Side-chain replacements in an antibody Fv modelled against a bacterial DUF6165 family protein

Target, a bacterial DUF6165 family protein: MTDTILVPVSAGELIDKITILNIKQAQIADDAKLANIRYELAELEKVRARLIDSVGDAYAQIPALEQELTDVNLKLWNAEDAIRDLERDGNFGSAFVDVARSIYRLNDGRASAKRKINLALGSSIVEEKGYAQY

Starting Fv, with heavy (HC) and light (LC) chains each numbered sequentially: VH: EVHLQQSGPELVKPGASVKMSCKTSGYLFTFLILHWMKQSHGKSLEWIGGILTYTGTATYNQKFKVRATLTVGRSSSTAYMDLRSLTSEDSAVYYCVRPLSRSRDVKDVWGAGTTVTVSS VL: DIVLTQSPGSLTVSLGQRATISCRASESLIYDGKNYLHWYQQKPGQSPKLLIYRASNQYFGIPARFNGSGSGTDFALTINPVEADDVATYFCQQDPSSPRTFGGGTKLEIK

A model of the two together, with the target as the first chain:
């Protein structure tokens, strides 16, 4: 069985997951983890293709918003490694505090980027309720 | 792909200083911890220190703390190491490294190294 | 500083044979249930290349004939079978403790 279980997720959640999987694919060194990442990414790209077909011209706004989300997730990716290294070393000075504060601000930016994607596609989805369910 | 491009070889006199560079490409420079390693000819490696690119905050191996300074130029995506008061014992290859992350197995990346030769 | 003692300092084996390199740490390398001991290969004029991370995990693209084992303070890198391309110096390295430290290296040669 290769059909995935259909889970109703927002477009913002879908694109967010795709950006994270692309970062992992580029950076993870473990072959078993990479195989799982590639499989999930391939499945989500199929979902993205259906989304594009569903929303048509509204999708033209998404590449720029996806880049904004990628940039935030790349910063989060690096910051999460950095703060854990500082924690491991017992370094709780100004560097730790600055990274910690950046992480929650970056998560706010991530939420904002996802919301922008949802709004850009949401009126089309809300008007065509079936889209929001896909 | 991630790439660390290091500056070319340096020939310097005892007592002088050298500043070497490590330019990153293929990934976001912000929030990285970049490390510097020393390898004298025919010997093993020594960790000099690491720098958080976001704040410019550096941590040093105590052995090198007095003479080494790590800095970053964020606009150029470049990390720097200044090494002062050079002696013949500082003749080595110096690597910049983004080591395998301790938490998420992020790929290990090494520069090609900068050869420093201190001649009297 | 954690001292890593590699043995032997040099090793000569026949093509197709097994090579075993040991690394002993002055303190346990376990952090959060994992062993933070890594193995690097370095050929002349090249940067070190990661082979094995966290004692026994093969880095991506590394042949299965490279195998890491051990826990706590005693670790080994096994190369089986040894091939001509394996002529290099091998280093162990630890990173649960600052400063990060390396073993003295083991030079592998083929008869």

All structures and binding outcomes described here were predicted by computation, and none came from an assay.

The first design, HC L32F, ranked far lower than the starting Fv, which remained the incumbent. The CDR-H1 leucine had rested against target N78, whereas the phenylalanine variant could not be placed with confidence. The site may have had too little room for a rigid ring.

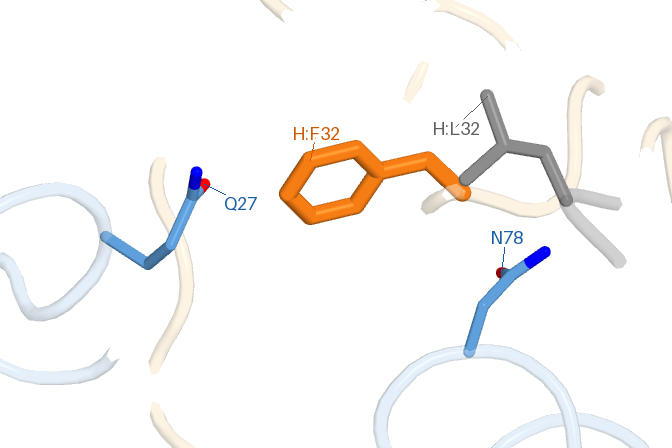
HC L32F is shown near target Q27 and N78, with the old side chain gray, the new one orange and target residues blue. Each close-up shows one of several predicted models, with close polar atoms joined by dashes; the description keeps to bonds found in a majority of the models.

LC P96A, in CDR-L3, ranked higher and became the incumbent. The proline had made no lasting contact, while the alanine hydrogen-bonded through its backbone to target R88. Removing the ring probably let the loop turn a backbone carbonyl toward the arginine.

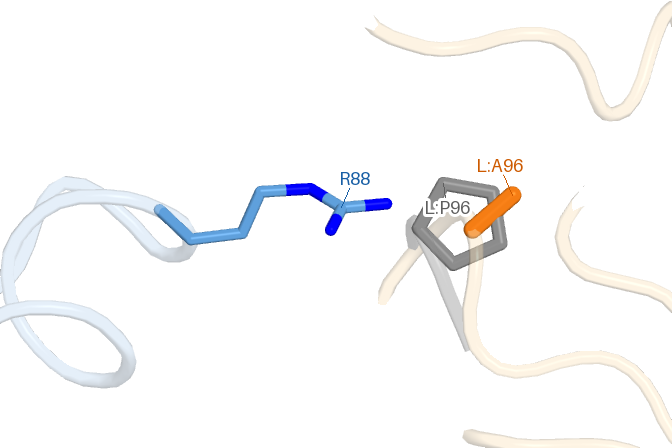
LC P96A is shown with target R88.

With HC R102K, in CDR-H3, the modelled interaction became weaker. The arginine had formed salt bridges with target D85 and D89 while lying against R88. Lysine stayed close to all of them but kept only the D89 bridge, suggesting that the broad guanidinium group spanned the aspartates better than an amine.

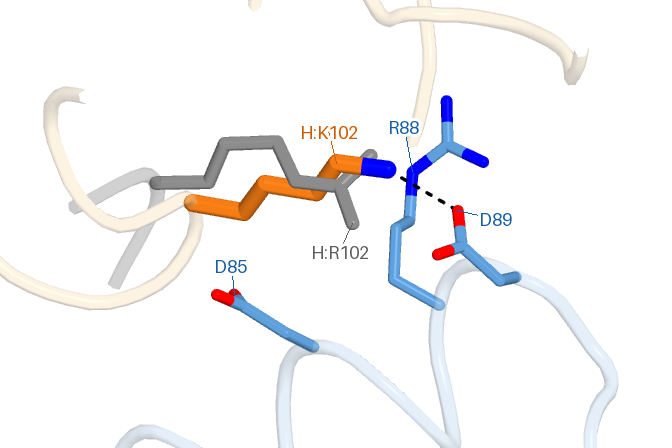
HC R102K is shown with target D85, R88 and D89.

HC Y54F left the ranking about level and was not adopted. The CDR-H2 ring still lay against target D98 and S102, but the hydrogen bond to S102 disappeared with the hydroxyl. That bond apparently contributed little.

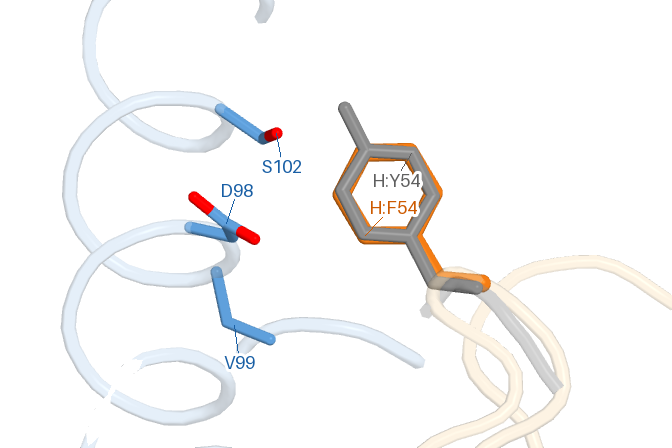
HC Y54F is shown with target D98, V99 and S102.

LC D95H was expected to hurt binding. The CDR-L3 aspartate had only grazed target R88, and histidine merely brushed D85 and R88. Elsewhere, HC L28 and T30 lost their backbone hydrogen bonds to target N78. Removing a negative charge near R88 may have mattered, but the local contacts offered no clear explanation.

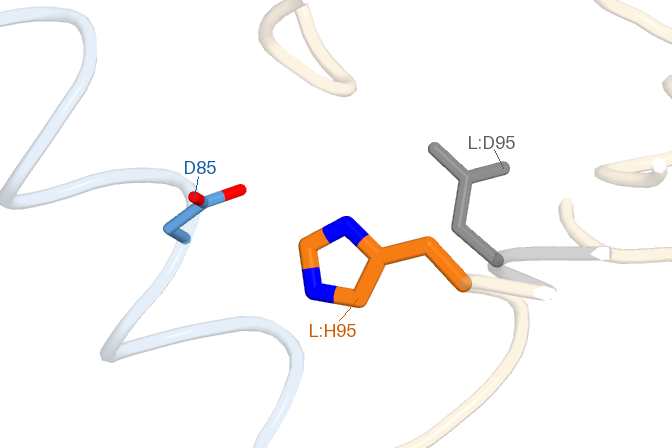
LC D95H is shown with target D85.

A design combining HC R104T and LC Y53R ranked about the same as the incumbent and was set aside. In CDR-H3, the arginine had packed against target W77, hydrogen-bonded to its backbone and formed a salt bridge with D81; threonine scarcely reached D81. In the LC framework, the new arginine formed a salt bridge with target D30, which tyrosine had hardly touched. A gain may have offset a loss, or both may have been minor.

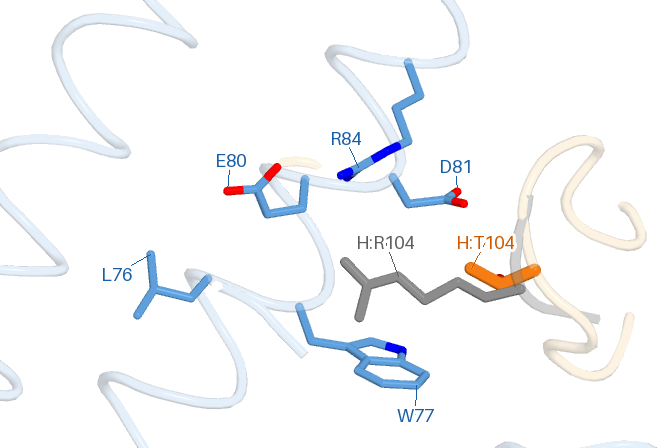
HC R104T is shown with target L76, W77, E80, D81 and R84.

HC D105H was far less likely to bind, by the model. The CDR-H3 aspartate had made a backbone-to-backbone hydrogen bond with target A29 and, despite the nearby negative D30, a salt bridge with K33. No reliable pose emerged for histidine, so the lost charge could not be separated from the added bulk.

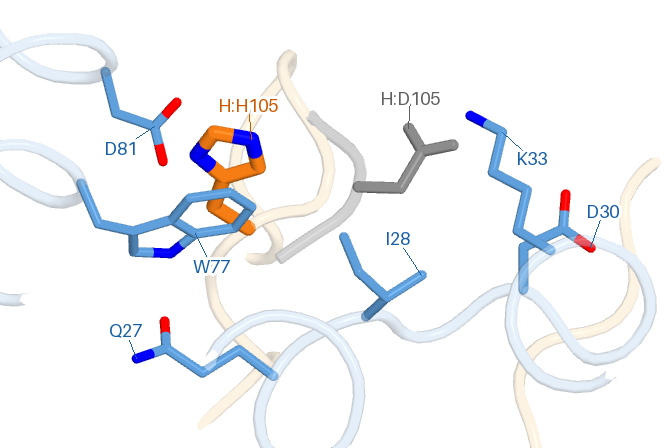
HC D105H is overlaid on the earlier design's pose, with target Q27, I28, D30, K33, W77 and D81.

HC R104P ranked lower than the incumbent. Proline kept none of the arginine's contacts with target W77 and D81. The interface also rearranged: HC Y54 came away from target D98 and S102, while HC H35 and T59 gained hydrogen bonds to target D85 and N91, respectively. Since the threonine design had held level with little contact here, proline's restricted backbone was a plausible cause.

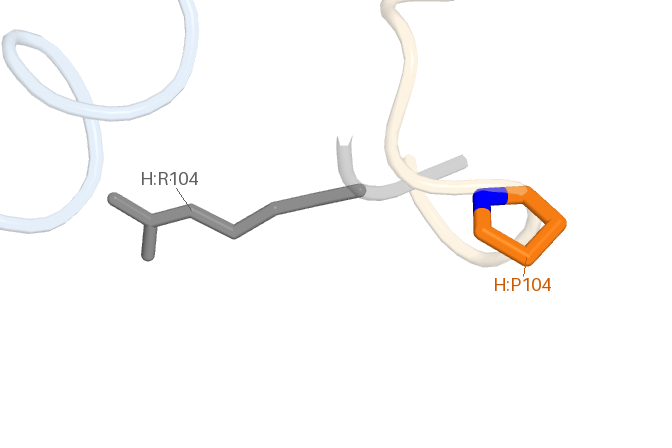
HC R104P is shown with the old binder overlaid on the new pose and no target residue near enough to draw.

The HC F31I design was expected to be a much weaker binder. The CDR-H1 phenylalanine had nestled among target K75, N78, A79, V99, S102 and L106. Isoleucine reached only N78 and A79, and the backbone hydrogen bonds from HC L28 and T30 to N78 were lost. Hydrophobicity alone seemed insufficient without the ring's reach and flat shape.

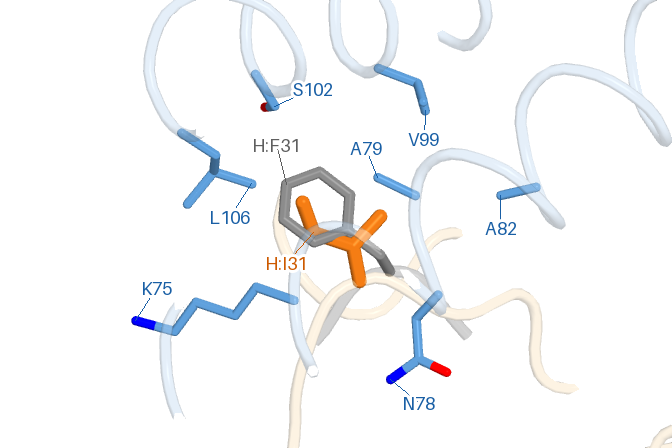
HC F31I is shown with target K75, N78, A79, A82, V99, S102 and L106.

HC R104E together with LC F60M made little difference to the ranking, and neither was kept. Glutamate gave up the arginine's bonds and only skimmed target W77 and D81. In CDR-L2, methionine still packed against target A29 but lacked the backbone hydrogen bond seen with phenylalanine. Tolerance of a charge reversal suggested that the HC R104 salt bridge was dispensable, although the accompanying replacement left this uncertain.

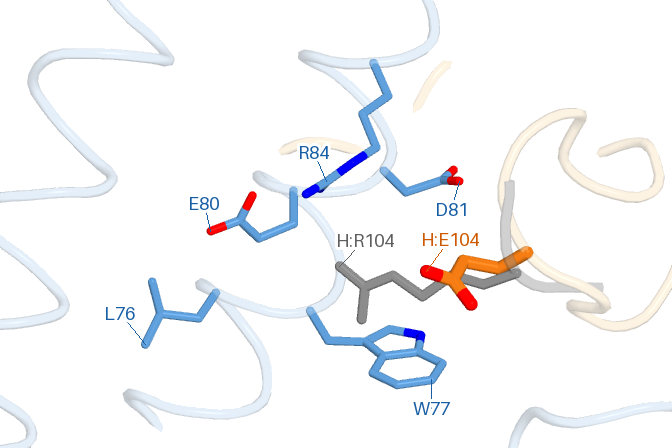
HC R104E is shown with target L76, W77, E80, D81 and R84.

The modelled interaction weakened with HC R102Y. Tyrosine still leaned on target R88 but lost the salt bridges to D85 and D89 and the hydrogen bond to the D85 backbone. Taken with the lysine design, this suggested that neither packing nor positive charge alone could substitute for arginine.

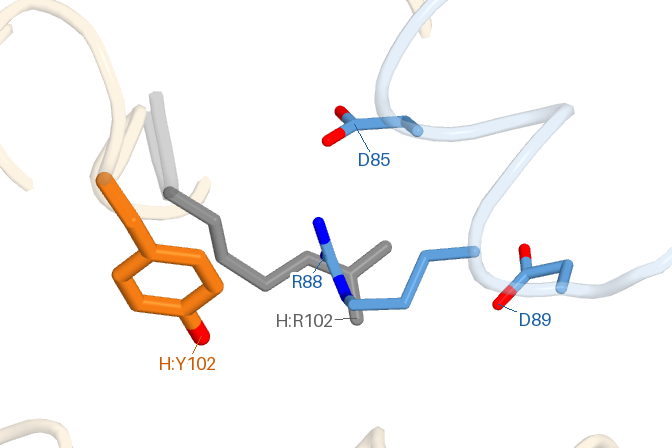
HC R102Y is shown with target D85, R88 and D89.

HC T57N, in CDR-H2, was expected to be roughly neutral, and the incumbent stood. Asparagine touched target A95 as threonine had, so exchanging these small polar side chains added no new interaction.

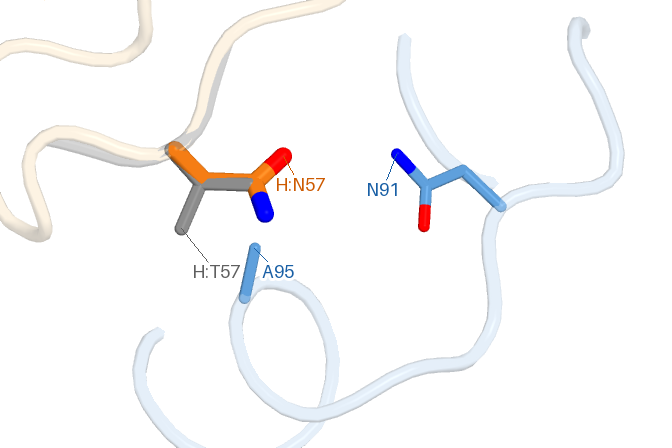
HC T57N is shown with target N91 and A95.

HC L28P ranked alongside the incumbent without displacing it. In CDR-H1, proline kept the leucine's contact with target L74 but lost the packing on K75 and the backbone hydrogen bond to N78. New contacts, of HC Y27 with target L74 and HC R98 with target Q27, may have compensated.

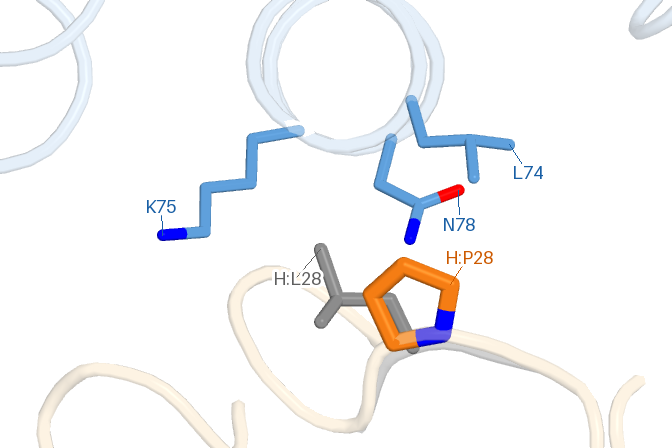
HC L28P is shown with target L74, K75 and N78.

HC K107R, in CDR-H3, was expected to help and was carried forward. Lysine had lain along target Q27, I28 and A29, with a backbone-to-backbone hydrogen bond to Q27. Arginine preserved that bond and added others to the backbones of target Q25, A26 and I28. A helix ends here, and its exposed carbonyls probably suited the guanidinium group's charge and multiple donors.

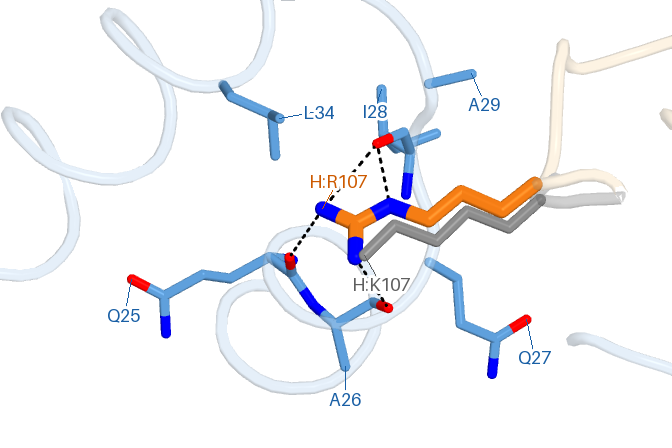
HC K107R is shown with target Q25, A26, Q27, I28, A29 and L34.

The neighbouring replacement HC V106T strengthened the modelled interaction, giving a new incumbent. Valine had packed against target Q27 and W77. Threonine, similar in shape, kept the Q27 contact and hydrogen-bonded to W77 and D81. Satisfying these polar groups apparently outweighed the contacts that HC L28, T30 and L32 lost with target N78.

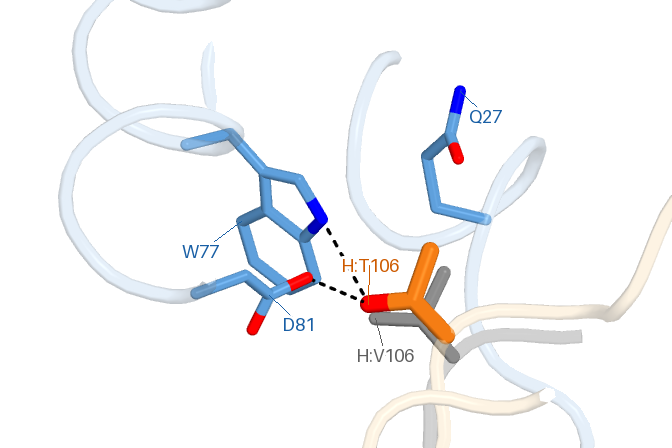
HC V106T is shown with target Q27, W77 and D81.

LC Y31F, in CDR-L1, produced no clear change in rank and was not retained. Either ring packed against target R88, so the hydroxyl seemed unnecessary. A backbone hydrogen bond between LC D95 and target R88 disappeared without evident cost.

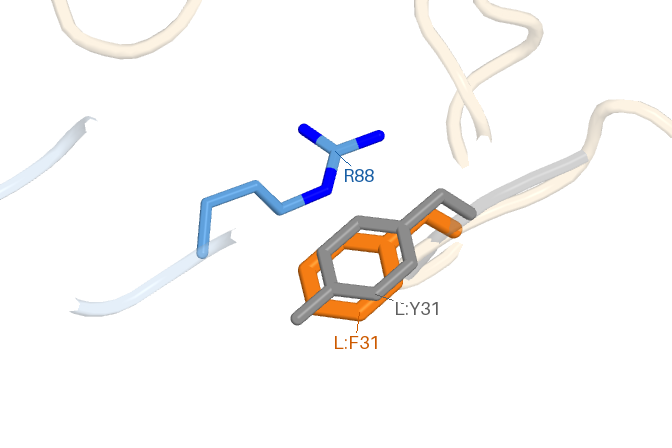
LC Y31F is shown with target R88.

A design with both HC T55Y and HC T57Y ranked higher and replaced the incumbent. These CDR-H2 threonines had touched target D98 and A95, respectively. HC Y55 packed against D98 and hydrogen-bonded to its backbone and to S102, while HC Y57 covered target S94, A95 and D98 and hydrogen-bonded to D98. HC L52 reached target V99, and HC T30 and L32 regained target N78, although HC Y54 lost its packing. The longer, hydroxyl-tipped rings probably covered this helix face better, but neither could be credited separately.

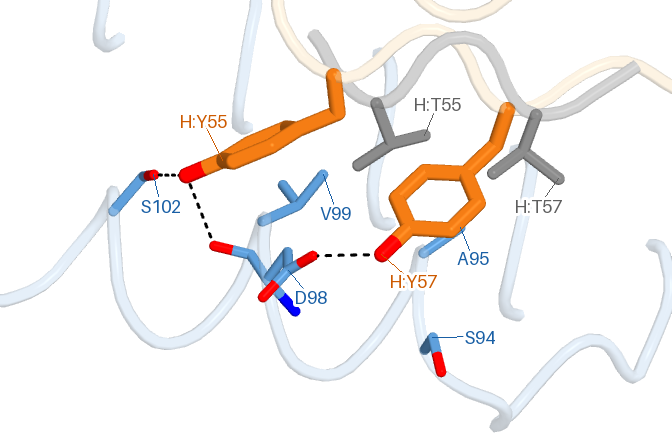
HC T55Y and T57Y are shown with target S94, A95, D98, V99 and S102.

That design was the best overall, carrying LC P96A and HC T55Y, T57Y, V106T and K107R. It ranked far higher than the starting Fv, and its interface was predicted with confidence.

Final Fv: VH: EVHLQQSGPELVKPGASVKMSCKTSGYLFTFLILHWMKQSHGKSLEWIGGILTYYGYATYNQKFKVRATLTVGRSSSTAYMDLRSLTSEDSAVYYCVRPLSRSRDTRDVWGAGTTVTVSS VL: DIVLTQSPGSLTVSLGQRATISCRASESLIYDGKNYLHWYQQKPGQSPKLLIYRASNQYFGIPARFNGSGSGTDFALTINPVEADDVATYFCQQDASSPRTFGGGTKLEIK

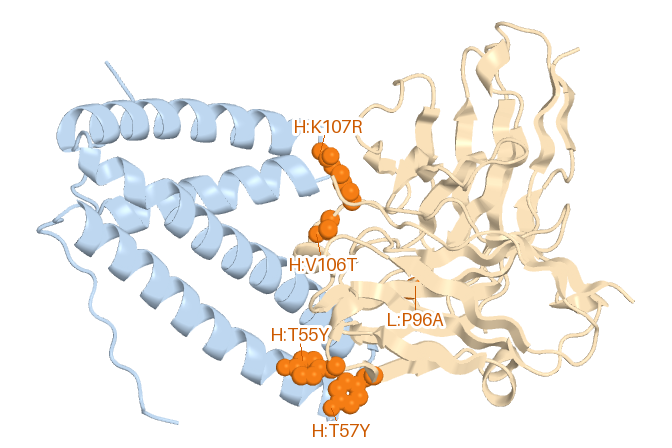
The final complex is shown with the target pale blue, the binder pale orange and side chains that differ from the start as orange spheres.

Overall, the predictions favored an interface carried by the heavy chain: phenylalanine at HC 31 between the helices bearing target A79 and L106, arginine at HC 102 across target D85 and D89, and aspartate at HC 105 beside the target's A29 loop. They also favored a small hydroxyl side chain at HC 106 for target W77 and D81, arginine at HC 107 for the backbone of target Q25 to I28, and tyrosines at HC 55 and 57 together along the helix bearing target D98. Near target R88, they preferred alanine to proline at LC 96 and accepted either ring at LC 31. They argued against phenylalanine in place of HC L32, isoleucine at HC 31, lysine or tyrosine at HC 102, proline at HC 104, and histidine in place of HC D105 or LC D95.